The problem at this site is how to grip a surface made mostly of loops, where exposed aromatic and aliphatic side chains sit among charged groups and backbone that would otherwise hydrogen-bond to water. A binder has to cover the greasy parts without leaving polar groups stranded. The target is a STAS/SEC14 domain-containing protein from Cytophagales, possibly just one domain of it, and the binder is an 84-residue helical minibinder. Structures and outcomes here are all computational: a prediction, rather than an assay, decides each verdict.

Target sequence: MTKELINPFGRVYLSIKEDSQNRLIYVNWMGYLTEENVKTGAKAYTQALADAGYNCVLNDTRLIIGSWDHSMDWVINEWAPSAAKAGLKRFAMLANPESFGESSASTFLNQLKSFEAKSFDNLETAKKWLAAYSTVK

Starting binder: SGPEEVERLTLEALGKLVKKYGLTLDELEEAMLKTLRDLANDKSLSEEEREIAKEFIEVHEKRSPEERKAAMKELMEMVKNHMQ

Predicted structure:
């Protein structure tokens, strides 16, 4: 299953993919993000996680333009506890180390308490870390 | 990329107008459409970029009234974020 969310120009800002082979939800954020994009997107992929019965998310932020700091309080205080309730156990953040997105990722990881999360700059390394959690495939 | 450049140019133009005039959502919608029409006819842009501007207009014109309202609220936030 693949779901795409679009911005006012009709451009995709979030792709949500169920990866049944790796038992994870893969999400790929793109472009300029608003607070409403973050809320709508995070709620949508958390529902996809719950519906699939998976415990892992691969959160790809490499194509975000600019910072998503505007959403940090909501992400930490509202979304993260609800995602943990929905079954989220391991959250891999894929970030470009030279982007503003990396600064947001570092802030998120320093404040997060609801589930285990790590930042990666390589897709295959992130997948391996998530795969180590799941013993049922 | 072509679509990203047209989006950037549009947000930049709208940012100047919002900063100068403080547009309502209806005024933002009209400004967005005018900007995209201007880009669609801008000979300094590539043919691909001019076609993308036309596609952005078509996306909006296919929206229901409720979808247009939601899109303009989101666009205002995008414009304000771009101004920072």
């Amino acid at each position: 299953m693949t779901k795409e969310l679009i911005n006012p120009f009709g451009r995709v800002y979030l792709s949500i993919k169920e990866d049944s082979q790796n038992r994870l939800i893969y999400v790929n954020w793109m472009g300029y993000l608003t607070e409403e994009n973050v809320k709508t997107g995070a709620k949508a992929y958390t529902q996809a996680l719950a519906d699939a019965g998976y415990n892992c998310v691969l959160n790809d932020t490499r194509l975000i333009i600019g910072s998503w700091d505007h959403s940090m309080d909501w992400v930490i205080n509202e979304w993260a506890p609800s995602a943990a309730k929905a079954g989220l156990k391991r959250f891999a953040m894929l970030a470009n180390p030279e982007s503003f997105g990396e600064s947001s990722a570092s802030t998120f990881l320093n404040q997060l308490k609801s589930f285990e999360a790590k930042s990666f700059d390589n897709l295959e390394t992130a997948k391996k870390w998530l795969a180590a959690y799941s013993t049922v495939k | 990329s072509g679509p990203e450049e047209v989006e950037r140019l549009t947000l930049e133009a709208l940012g100047k107008l919002v900063k100068k005039y403080g547009l309502t959502l209806d005024e933002l919608e009209e400004a967005m459409l005018k900007t995209l029409r201007d880009l669609a006819n801008d000979k300094s842009l590539s043919e691909e970029e001019r076609e993308i501007a036309k596609e952005f207009i078509e996306v909006h014109e296919k929206r229901s009234p409720e979808e247009r309202k939601a899109a303009m609220k989101e666009l205002m936030e995008m414009v304000k974020n771009h101004m920072q």

In the starting model, binder helices 1, 3 and 4 gather around the target loop running from N7 to R11, and helix 4 also reaches target Y32 through N37. Every substitution is in the binder, and each trial is compared with the parent, meaning the best design up to that point.

Trial 1 is E4F, in the binder's N-terminal loop, where the glutamate touches only target I65. The predicted effect is strongly positive, and this variant becomes the parent. The phenylalanine lies against target R11, M30, G31 and I65, so the ring probably covers a largely nonpolar patch that a carboxylate suits poorly. Elsewhere, the backbone of binder P3 gains a hydrogen bond to target R11 and binder M78 reaches target Y32, while binder E7 loses its hydrogen bond to target N7.

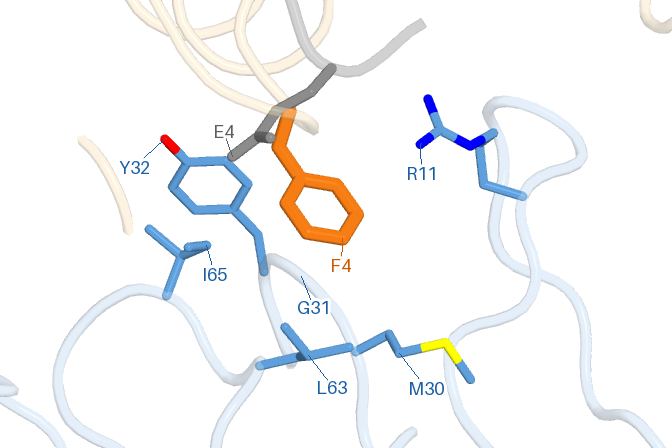
E4F beside target R11, M30, G31 and I65, with the old side chain in gray, the new one in orange and target residues in blue. Throughout, dashed lines are the polar contacts of just the one model drawn; some don't hold up in repeat predictions, and the text doesn't count them.

Trial 2 pairs L11I in helix 1 with F56E in helix 3. The leucine rests on target F9 and Y32, the phenylalanine on target F9 and R11. The pair is computed to be very unfavorable, and the binder can no longer be placed with confidence. Putting a charge beside the F9 ring could be costly, as could reshaping the leucine, but the two cannot be separated here.

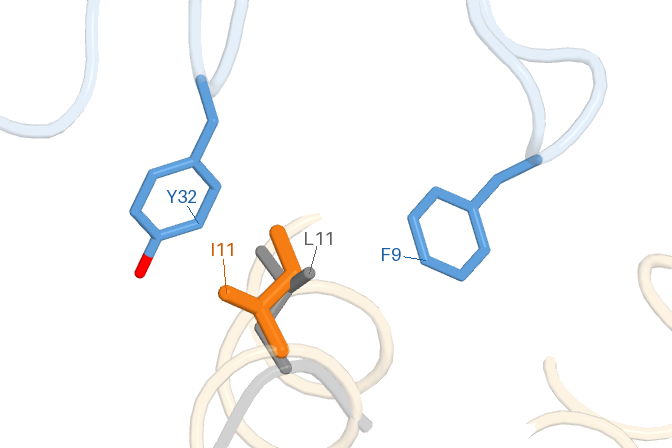
L11I with target F9 and Y32.

Trial 3 combines R63L and M78S. The loop arginine touches target P8 and hydrogen-bonds to its backbone, while the helix 4 methionine spans target P8, F9, Y32 and T34. The predicted effect is strongly negative, and no reliable pose emerges. Leucine cannot make that side-chain hydrogen bond and serine is too short to cover the same surface, so either could be responsible.

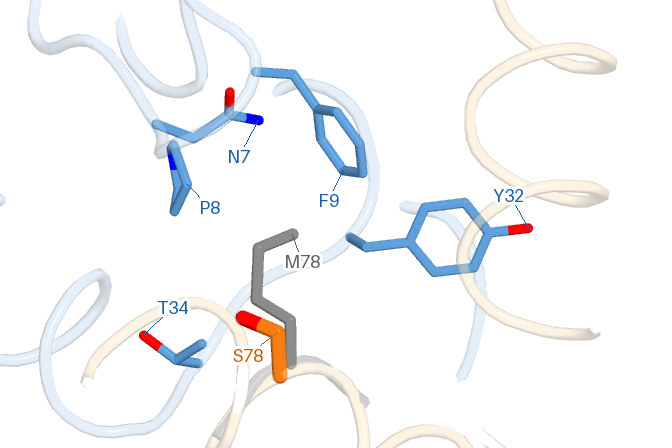
M78S, with the variant laid onto the earlier design's pose, near target P8, F9, Y32 and T34.

Trial 4 changes that methionine alone, as M78R, amid the same four target residues. This is computed to be highly unfavorable, again leaving the binding mode uncertain. Arginine has the length, so the likely trouble is its charged, bulky tip in a mostly nonpolar space.

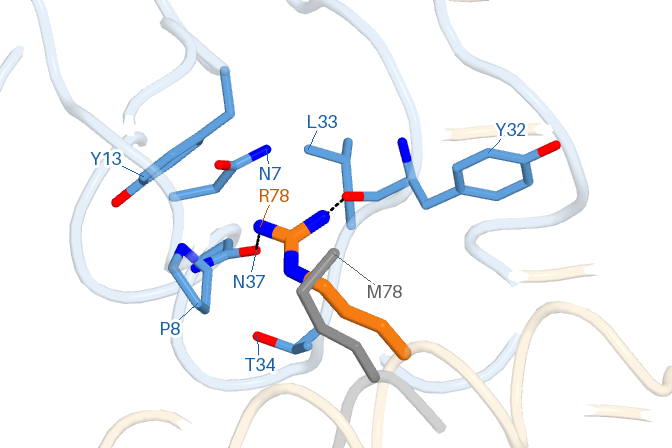
M78R among target P8, Y32, L33 and T34.

In trial 5, I52A shortens a helix 3 side chain that only grazes target R11. The predicted effect is neutral, and the parent stays. Alanine is just as marginal a contact, suggesting that the isoleucine's bulk adds little to the interface.

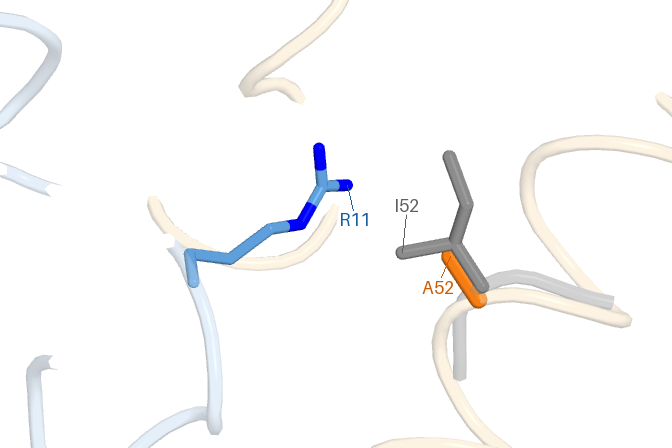
I52A and target R11.

Trial 6, N81P, falls near the end of helix 4, where the asparagine brushes target L33, T34, E35 and H70. It is computed to make essentially no difference and is not kept. Proline makes no consistent target contact, binder A71 leaves target P8, and binder E77 gives up both a backbone hydrogen bond and a like-charge approach to target E35. Proline disrupts helices, but perhaps matters less this close to the terminus.

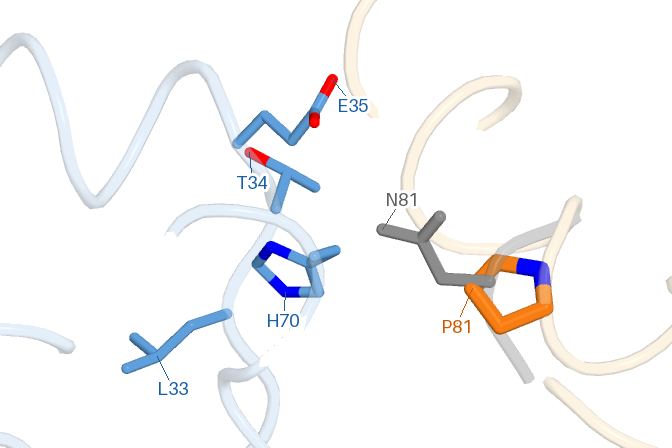
N81P near target L33, T34, E35 and H70.

Trial 7 is E77L, also in helix 4. The glutamate leans on target T34 and hydrogen-bonds to the backbone of target E35, close to that residue's own negative charge. The computed result is about level with the parent, which is retained. Leucine touches target E36 instead, and binder N81 finds the backbone of target L33, while binder R63 and M78 lose packing against target P8 and Y32, respectively. Relief of repulsion may roughly offset the lost interactions.

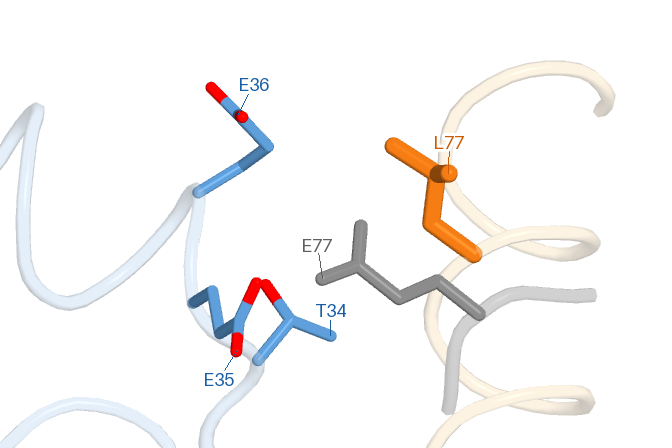
E77L with target T34, E35 and E36.

Trial 8 brings together E7V and I52M. The helix 1 glutamate lies against target F9, R11 and Y32 and forms a salt bridge with R11, which the isoleucine scarcely reaches. Together they are computed to be very unfavorable. Valine keeps the two aromatic contacts but loses R11, and the P3–R11 and M78–Y32 binder–target contacts go too. Since M52 remains peripheral, the missing salt bridge is the more plausible cause, though it is not isolated.

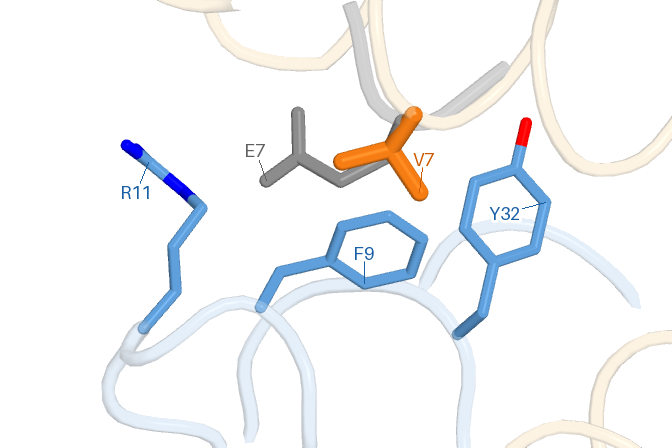
E7V beside target F9, R11 and Y32.

Trial 9, L11A, trims the leucine that sits on target F9 and Y32. The predicted effect is negative and large. Alanine has no stable contact with the target, and the interface shifts: binder F4 meets target Y32, binder M32 meets target F9, and binder E7 trades target Y32 for N7, while binder R63 and A71 lose packing on target P8. The rearrangement apparently cannot replace a leucine bridging two rings.

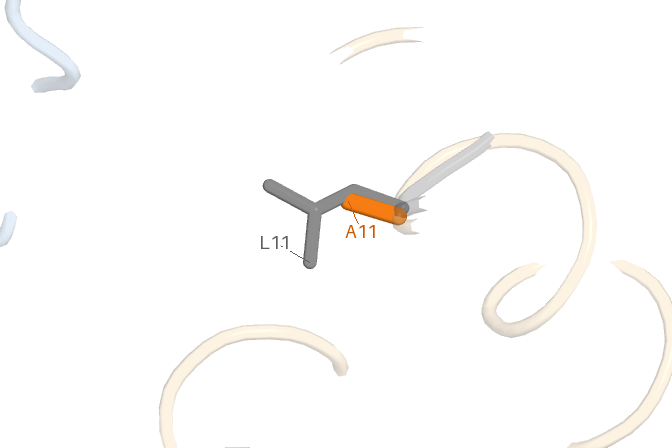
L11A, with the old binder laid onto the new pose and no target residue close enough to be drawn.

Trial 10 puts L75R into helix 4, where the leucine covers target P8 and F9. For this substitution the prediction is strongly negative. Arginine still touches both and even adds a hydrogen bond to the P8 backbone. One such bond probably does not repay the cost of stripping water from a charge beside two nonpolar rings.

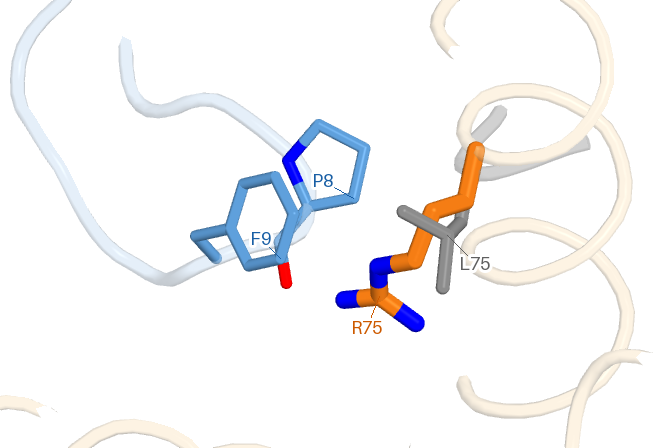
L75R against target P8 and F9.

Trial 11 joins F4P to F56H. Binder F4 covers target R11, M30, G31 and I65, and binder F56 contacts target F9 and R11. The combination is computed to be highly unfavorable, with no dependable placement of the binder. Proline offers less surface and constrains the loop, while histidine is smaller and more polar than phenylalanine. Either or both may matter.

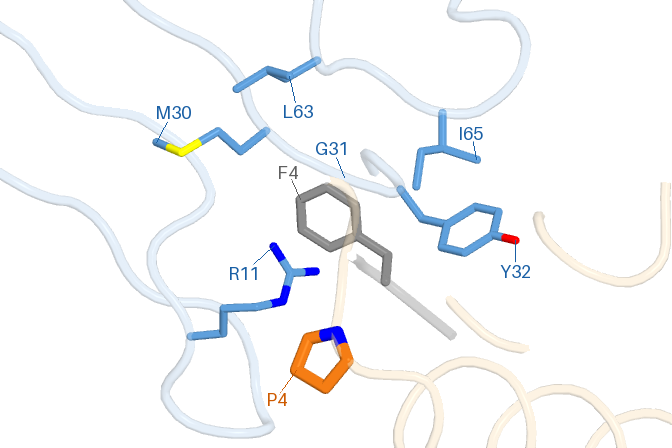
F4P near target R11, M30, G31 and I65.

Trial 12 makes T10V in helix 1 and H82F in helix 4, whose original residues touch target F9 and Y32, respectively. The predicted effect is positive, and both substitutions pass into the new parent. Each keeps the same partner. Valine swaps a hydroxyl for a methyl, and phenylalanine supplies a less polar ring, so a better match to the target's aromatics is a reasonable explanation. Their separate contributions are unknown.

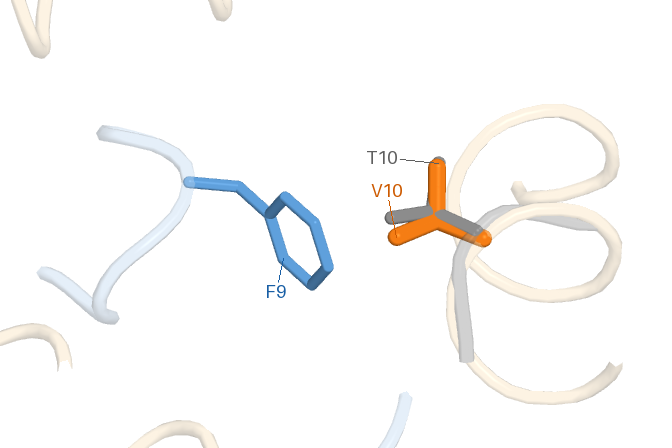
T10V beside target F9.

Trial 13 combines L75I, at the leucine over target P8 and F9, with N81G, at the asparagine skimming target L33 through E35 and H70. This is computed to be very unfavorable. Isoleucine retains both partners, glycine makes no lasting contact, and binder V59 picks up target G10. The contacts alone do not explain the drop. A poorer fit from the branched isoleucine or a looser helix end from glycine might.

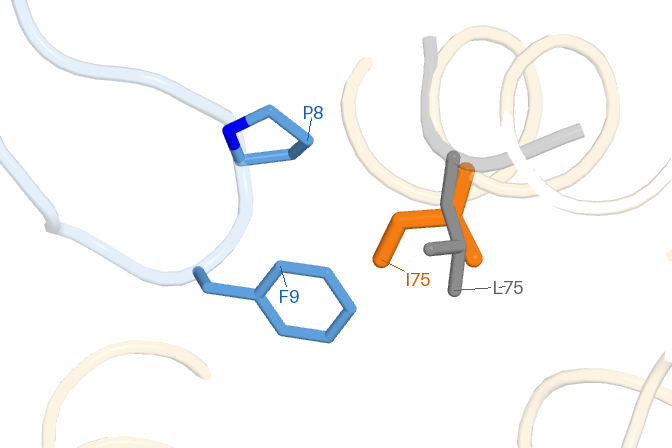
L75I with target P8 and F9.

Trial 14 is E7K plus R63S. The glutamate touches target F9 and Y32 and pairs with target R11, while the arginine holds the backbone of target P8. The predicted effect is strongly negative, and the complex has no trustworthy pose. Lysine would bring a positive charge toward R11, and serine probably cannot reach P8, so there are two candidate causes.

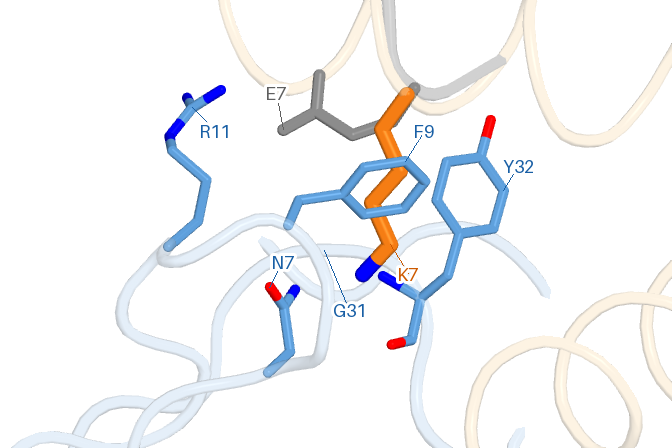
E7K, with the variant laid onto the earlier design's pose, near target F9, R11 and Y32.

Trial 15, E7Q, removes the charge from that same salt-bridging glutamate while preserving its shape. It is computed to be unfavorable, though less severely. Glutamine stays on target F9 and hydrogen-bonds to target N7, but loses Y32 and the salt bridge, and the binder's P3 backbone releases target R11. New contacts from binder R8 to target Y32 and from binder E77 to the target E36 backbone do not compensate. This points to the negative charge itself being useful.

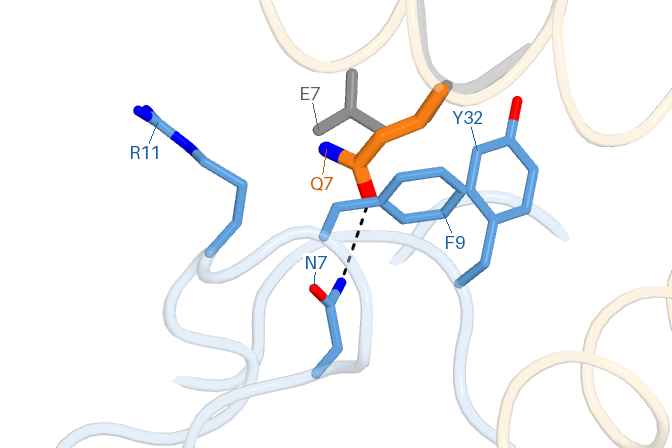
E7Q among target N7, F9, R11 and Y32.

Trial 16 adds a hydroxyl through F4Y, on the ring that in this parent lies over target M30, G31 and I65. The predicted effect is close to nil, so phenylalanine stays. Tyrosine keeps G31 and I65 but not M30. The patch seems to accept either ring, with no evident benefit from the hydroxyl.

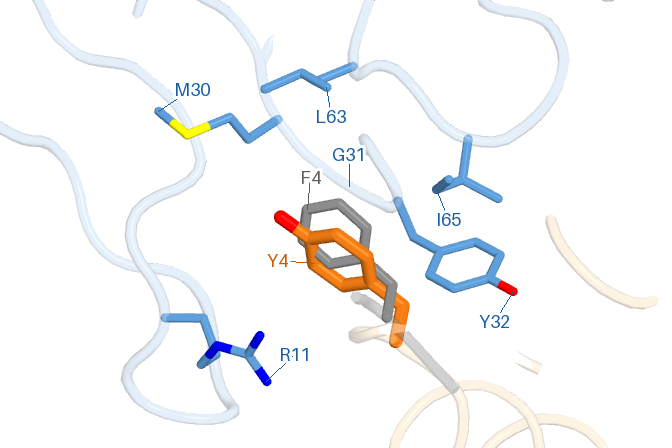
F4Y beside target M30, G31 and I65.

Trial 17 is R8N, at a helix 1 arginine that makes only glancing contact with target Y32. It is computed to be strongly unfavorable, even though asparagine forms a hydrogen bond to Y32. The contacts offer no explanation. Asparagine is a poorer helix former than arginine, so the cost may lie within the binder.

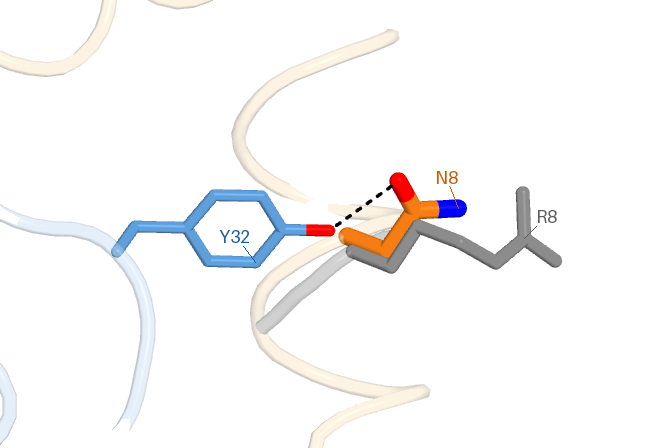
R8N and target Y32.

Trial 18 couples F4Y, over target M30, G31 and I65, with L11S, at the leucine on target F9 and Y32. The predicted effect is sharply negative. Tyrosine keeps all three partners, but serine hardly reaches F9. Binder E7 loses target Y32 and the R11 salt bridge while gaining target N7, binder R63 loses packing on target P8, and binder M32 meets target F9. Because F4Y alone is neutral, L11S is the likely cause, in line with L11A.

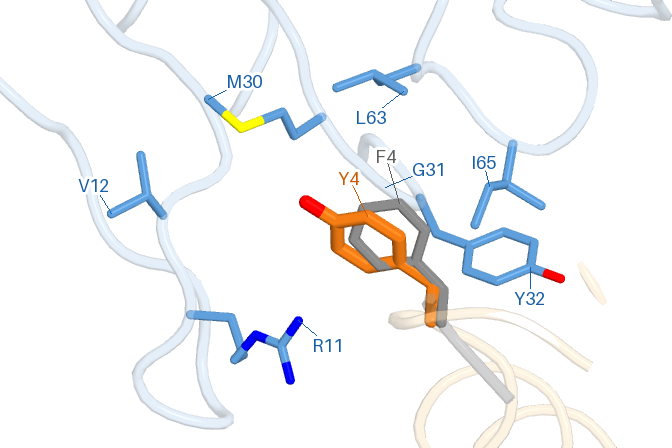
F4Y near target R11, M30, G31 and I65.

Trial 19 is M32F in helix 2, where the binder's methionine has no regular contact with the target. The substitution is computed to be favorable and is carried forward. Phenylalanine reaches target F9, probably closing another side of the nonpolar enclosure around that ring. Binder R8 also settles against target Y32, and binder E77 gains a hydrogen bond to the target E36 backbone.

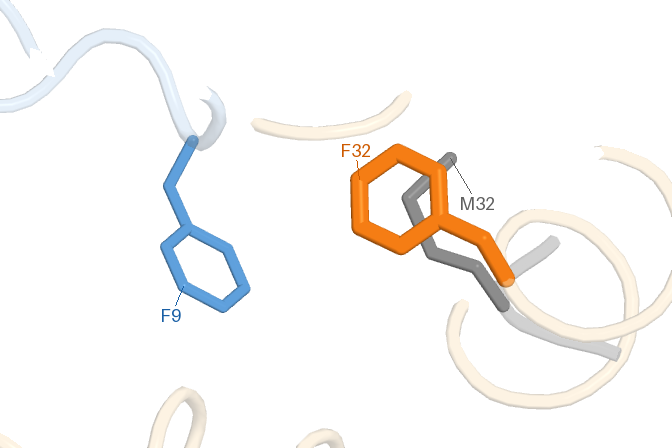
M32F with target F9.

The best design overall carries E4F, T10V, M32F and H82F. It is computed to be far more favorable than the start, and its interface is predicted with confidence.

Final binder: SGPFEVERLVLEALGKLVKKYGLTLDELEEAFLKTLRDLANDKSLSEEEREIAKEFIEVHEKRSPEERKAAMKELMEMVKNFMQ

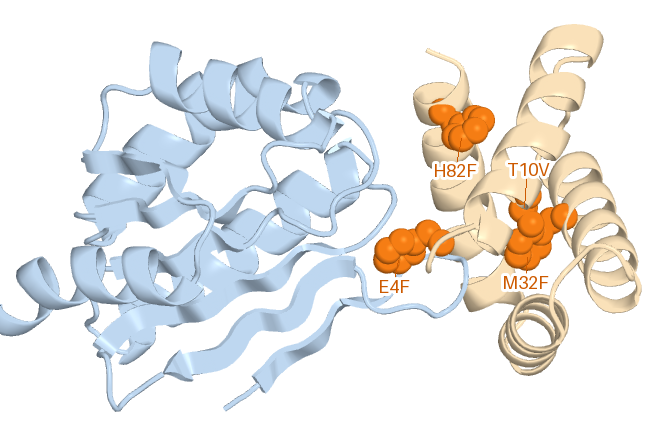
The whole final complex, with the target in pale blue, the binder in pale orange and the side chains that differ from the start as orange spheres.

The predictions favor a binder that encloses target P8, F9 and Y32 in nonpolar side chains. Binder L11, L75 and M78 are central, and F32 improves the cover. F56 belongs to the same group, although it is only ever changed alongside another residue, and V10 and F82 are supported as a pair. The target patch at M30, G31 and I65 favors an aromatic at binder position 4, with phenylalanine and tyrosine about equal.

Among polar residues, the predictions favor glutamate at binder position 7, facing target R11, and arginine over asparagine at position 8. Keeping binder R63 on the target P8 backbone looks prudent, though its role is never isolated. Binder positions 52, 77 and 81 each tolerate one single substitution without gaining from it. The changes to avoid are small side chains at position 11, arginine at 75 or 78, and loss of the negative charge at 7. In these models, an added hydrogen bond does not make up for disturbing the nonpolar packing or the salt bridge.